User: The target is an Arm DNA-binding domain-containing protein from Flavobacteriaceae.

Target sequence: MRTSSTFSILFWVYGKRAVNNKANIYIRVTLNGKRVNISLKKKINISTWDEKLQRASGTDKDSRILNLYLNEYNQQQLYFEENAVNAAMSEVVNYLK

Starting nanobody, numbered sequentially: EVQLQASGGGLVQAGGSLRLSCAASGSFYGIDDAAWYRQSPGKERELVAKSDDEGTDYADSVKGRFTISNDAAKNTVDLQMNSLKPEDTAVYYCNAMVNIGRRIRGLVDDVWGQGTQVTVSS

The two are predicted to dock like this:
């Protein structure tokens, strides 16, 4: 029996499907060991993705815009602990329950 | 759960054709992104073809010979393989990002099928 909730968000790039060094980026949401992916419907050059930092490493506009978008998802982990995730994330949480 | 079943493999002479089919079953709302991979003995699994919202892409070694297509009515992802060569001999695997969210846009599951053997004799 679980005695606490665990909720995490990880961004990942589907390198196995890369063509011309580009691949889709996804959000993996894990709640208490169950997980699902959210497609961002965005492609990234795989050589600019920093897995440790969980961010695009480029200084170009596309990298900056992507990183801002990713920041919004990282905030959902804090909002989950405060029971304040947005409506879309609430639907994901309910799916995983 | 969602499952993928690959079929259509077999033995064929060089220059021949085969059509592989990958059928999805279970609880889902569609197949968006799909791919075929292959693995020859002693080698790593490699991407052969993919289909997504931007279109199709192919490995250089199969361009002009292979065609990936989706059939939403049948929930299949097919790979038409023409002008087969002995070096196309491999186990072929299908893979799909399957929509599992009724209302949630972009909610997907990464599903893999079991392999189907393709053997091309010279």

Reply: Every structure and binding outcome discussed here is a computational prediction, with nothing measured.

User: What does the first step, D57S/V108G, do?

Reply: It is predicted to be harmful. The binder's D57, in CDR2, rests against target V19, while V108, in CDR3, packs against Y26 and N37 and hydrogen-bonds to N37 backbone to backbone. The variant has no reliable pose, so neither edit can be singled out. The starting design remains the template, the best so far, on which each step builds.

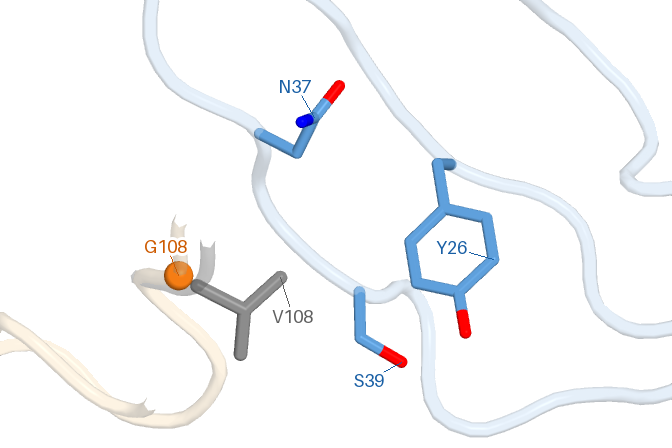
V108G beside target Y26, N37 and S39, with the old side chain gray, the new one orange and target residues blue. Here and below, any dashes link polar atoms that lie close in one sampled model; the text goes by what most predictions agree on, which may be fewer bonds.

User: What about I104V, in CDR3?

Reply: This is predicted to be neutral and is not kept. Isoleucine touches the target's helical E91 and V92, whereas valine reaches only E91. Binder L107 picks up V92, perhaps compensating.

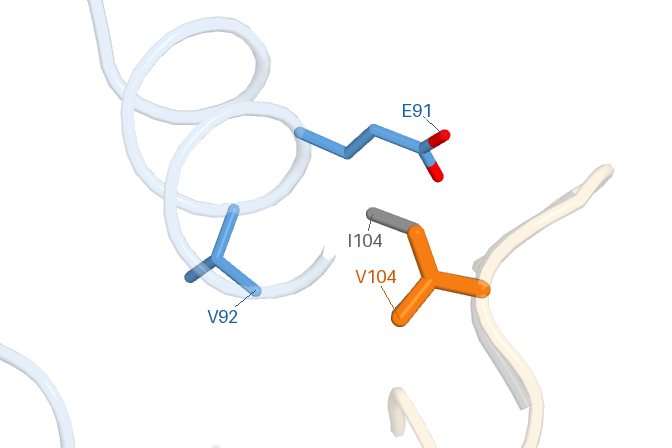
I104V with target E91 and V92.

User: And V108S?

Reply: It is predicted to be harmless, and the template stays. Serine gives up the packing on target Y26 and N37 but retains the backbone bond, while binder M97 gains contact with N37. That backbone pairing may matter more than valine's hydrophobic surface.

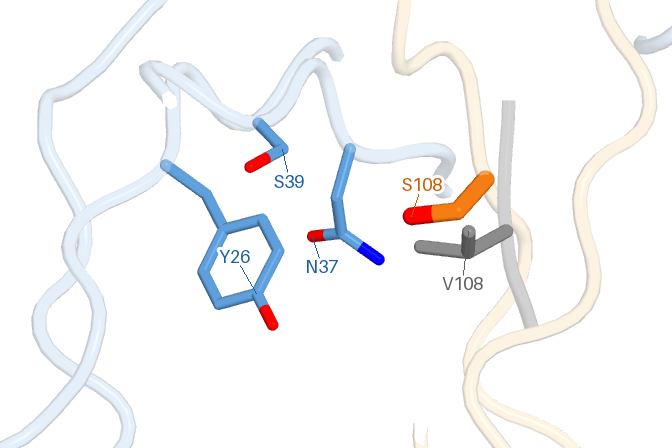
V108S with target Y26, N37 and S39.

User: How does G55D/G106N fare?

Reply: The pair ranks better and becomes the template. In CDR3, G106 holds target S39 only backbone to backbone. Asparagine preserves that bond, adds hydrogen bonding to the S39 backbone and packs against the residue. In CDR2, position 55 goes from no lasting contact to grazing K43. Firmer attachment to the S39 strand is a plausible cause, though either edit could contribute.

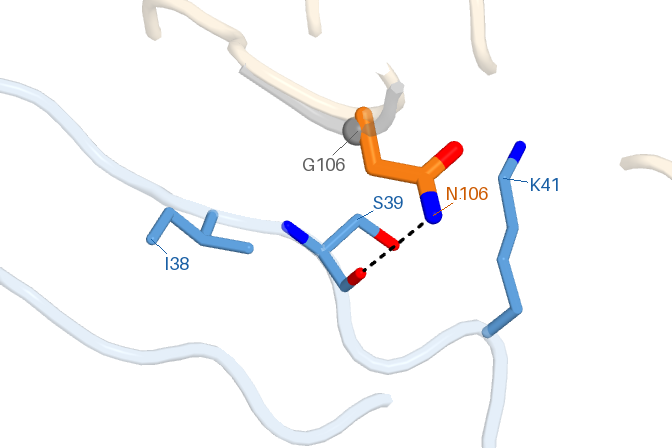
G106N with target I38, S39 and K41.

User: What happens with Y29R/D110E?

Reply: These edits are predicted to be beneficial, and both join the template. Position 29, in CDR1, has no persistent target contact before or after. In CDR3, E110 packs against and hydrogen-bonds to target Y14, just as aspartate does. Other contacts shift, including a new bond from binder D52 to target N24, but none clearly explains the gain.

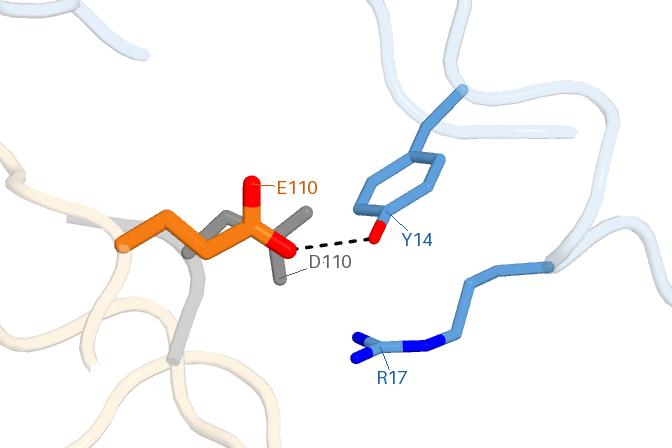
D110E with target Y14 and R17.

User: What about K50Y/I100E?

Reply: The combination is predicted to be neutral, so it is dropped. In CDR2, K50 hydrogen-bonds to the backbone of target R17 and A18. Tyrosine bonds to N24 instead and still lies against R17 and V19. In CDR3, E100 loses most of isoleucine's contact with Y95, which binder I104 now touches. Gains and losses may cancel.

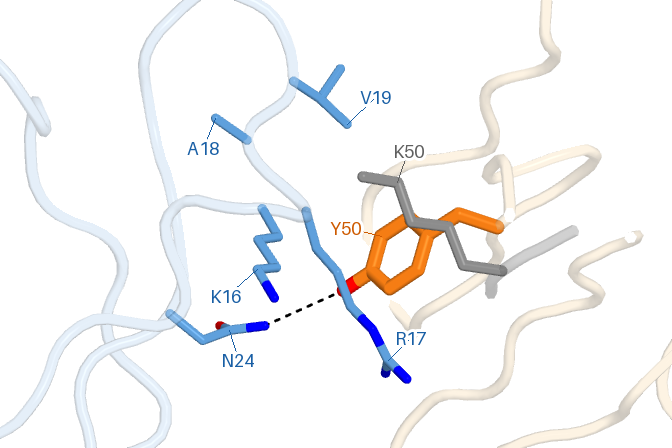
K50Y with target K16, R17, A18, V19 and N24.

User: And D57L?

Reply: It ranks about the same and is not adopted. Leucine sits against target V19 as aspartate does, so this contact seems to need neither a charge nor extra hydrophobicity.

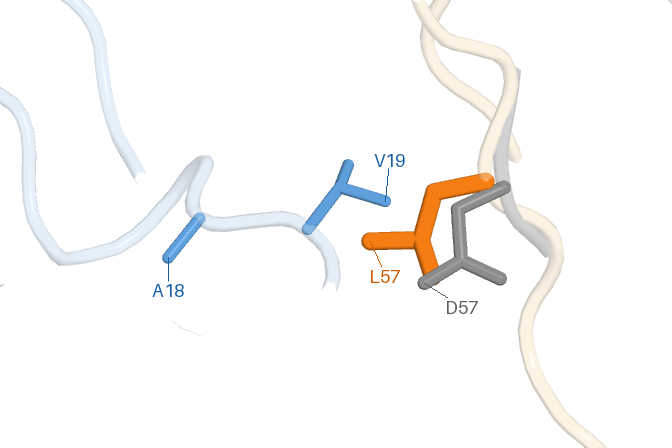
D57L with target A18 and V19.

User: What does A34R do in CDR1?

Reply: The edit is predicted to be harmless, leaving the template unchanged. Alanine and arginine both merely brush target R17, so the longer side chain finds no new partner.

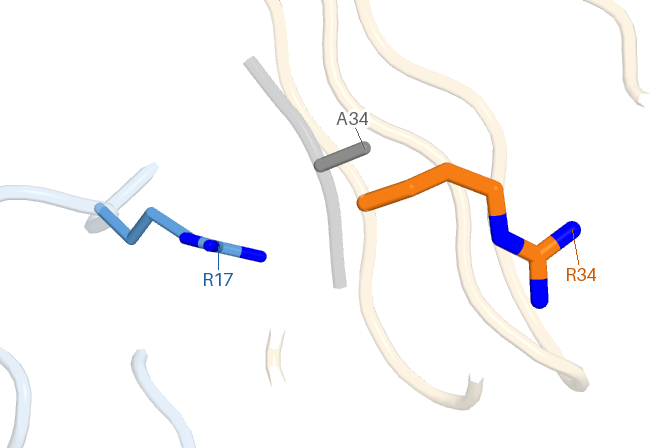
A34R with target R17.

User: How about N106T/L107N, in CDR3?

Reply: This pair is predicted to be deleterious and is discarded. Threonine reproduces asparagine's contacts with target S39 and K41. N107 keeps leucine's contact with V36 and gains a hydrogen bond to Y95, but no longer touches E91. A short polar residue may fill this partly hydrophobic spot poorly, although the step does not separate the edits.

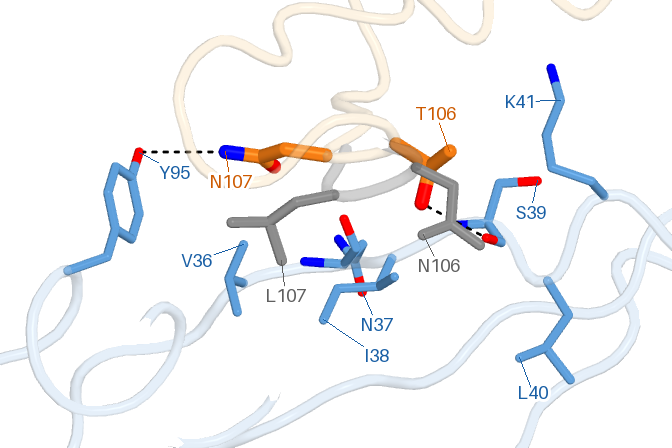
N106T/L107N with target V36, N37, I38, S39, K41 and Y95.

User: And R102K, in the same loop?

Reply: It is predicted to be neutral, so arginine stays. Both residues bond to target E91 through their own backbone, which probably explains why the side chains are interchangeable.

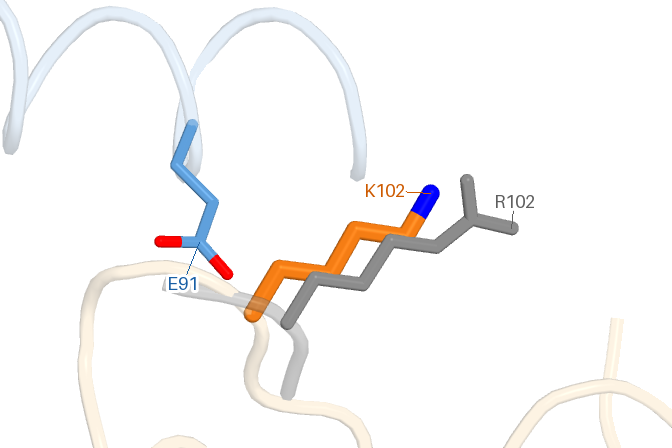
R102K with target E91.

User: What about R102P/N106G?

Reply: That ranks worse and is not carried forward. Proline, which has no backbone NH, loses the bond to target E91, and neighboring R103 loses its own. Glycine retains the backbone pairing with S39 but gives up asparagine's extra bonding and its packing on S39 and K41. Either loss could account for the decline.

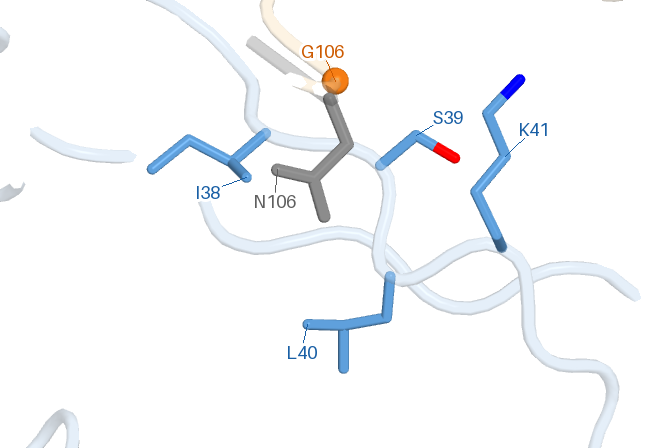
N106G with target I38, S39 and K41.

User: How does V108I do?

Reply: It is predicted to be harmful, and valine stays. Isoleucine keeps the contacts with target Y26 and N37 and also reaches S39, while CDR2 contacts rearrange. No local loss explains the result, but since serine is tolerated, the extra bulk may sit awkwardly against the strand.

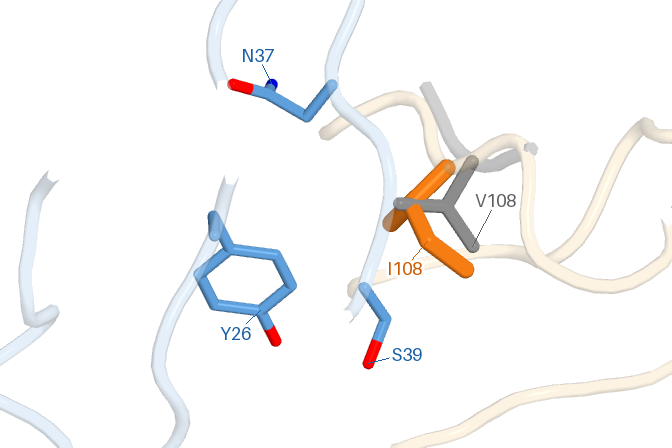
V108I with target Y26, N37 and S39.

User: What does L107K do?

Reply: This edit is predicted to be helpful and enters the template. Leucine touches target V36 and E91, whereas lysine lies against V36 and Y95 and hydrogen-bonds to Y95. Asparagine makes that bond too, in a step that ranks worse, so lysine's advantage may be a long hydrocarbon stem that packs against the tyrosine while its tip bonds.

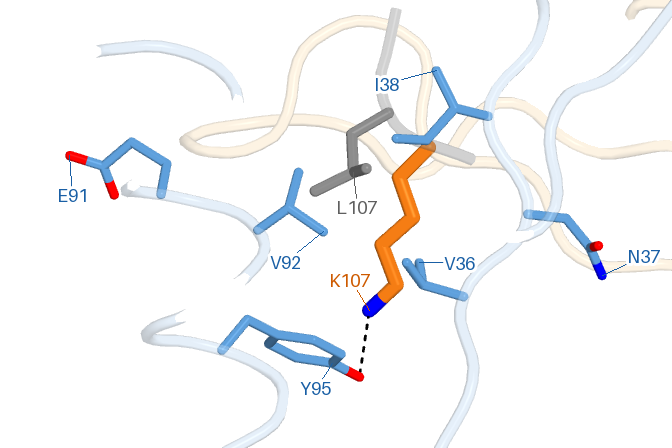
L107K with target V36, I38, E91, V92 and Y95.

User: And K50E?

Reply: The charge reversal is predicted to be deleterious and is rejected. In this template, K50 bonds to the backbone of target K16 and A18 and packs along R17, A18 and V19. Glutamate keeps only V19, and binder E110 loses its salt bridge to R17. Despite the basic residues nearby, this position seems to need a hydrogen-bond donor with reach, which lysine and tyrosine both provide.

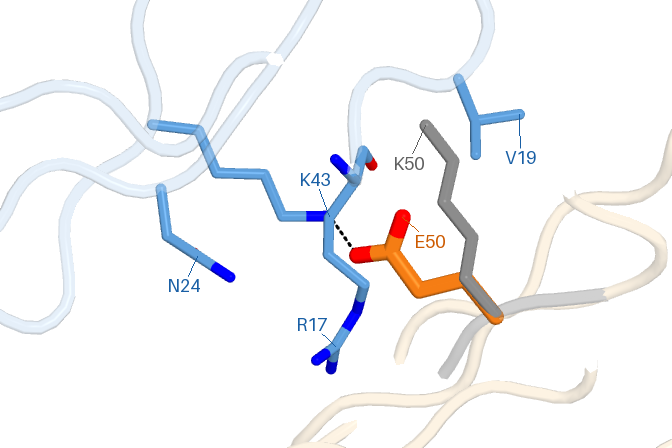
K50E with target R17, V19, N24 and K43, the old binder overlaid on the new pose.

User: What about T56I/V108L?

Reply: It ranks far worse, and the template is unchanged. T56, in CDR2, only skims target V19, while V108 packs against Y26, N37 and I38. No dependable pose emerges for the variant. Crowding at 108 would agree with the isoleucine result, but T56I may share the blame.

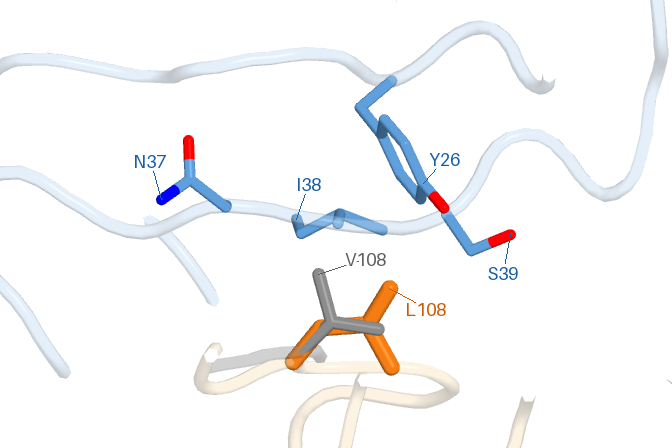
V108L with target Y26, N37, I38 and S39.

User: And D53E/E54D, in CDR2?

Reply: The swap is predicted to be neutral and is not kept. Both original residues form salt bridges with target K43. Afterward D54 still does, while E53 makes no lasting contact, suggesting that the acids around K43 are partly redundant.

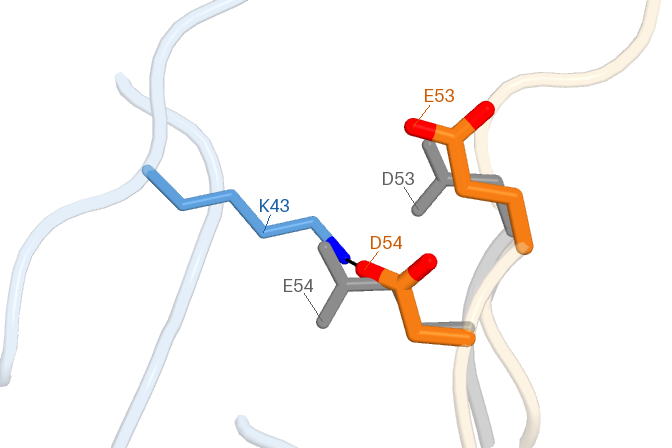
D53E/E54D with target K43.

User: Which design ranks best overall?

Reply: The template carrying Y29R/G55D/G106N/L107K/D110E ranks far better than the start, with a moderately confident predicted interface.

Final sequence: EVQLQASGGGLVQAGGSLRLSCAASGSFRGIDDAAWYRQSPGKERELVAKSDDEDTDYADSVKGRFTISNDAAKNTVDLQMNSLKPEDTAVYYCNAMVNIGRRIRNKVDEVWGQGTQVTVSS

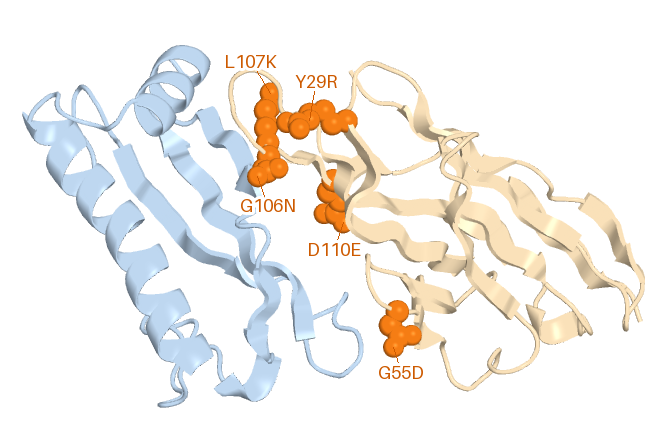
The final complex, with the target pale blue, the binder pale orange and side chains that differ from the start as orange spheres.

User: What does this target want from a binder?

Reply: The predictions favor a CDR3 that pairs with the target's strand, backbone to backbone, from 106 to S39 and from 108 to N37. They favor a compact valine or serine at 108 and a long side chain with a polar tip at 107, against V36 and Y95. Asparagine at 106 and glutamate at 110 also appear favorable, though each arrives with a partner edit. Binder I104 covers the target helix and M97 lies against Y14 and Y26.

Around the target's K16 to V19 loop, the predictions favor a long hydrogen-bond donor at binder position 50. Acidic side chains meet the basic residues: D33 and E110 pair with R17, D32 with K41, and positions 52 to 54 with K43. The substitutions tried at 34, 57 and 104 make little difference.

The edits to avoid, by these predictions, are glutamate at 50 and anything bulkier than valine at 108. On weaker evidence from paired edits, the same goes for proline at 102, glycine at 106 or 108, and asparagine at 107.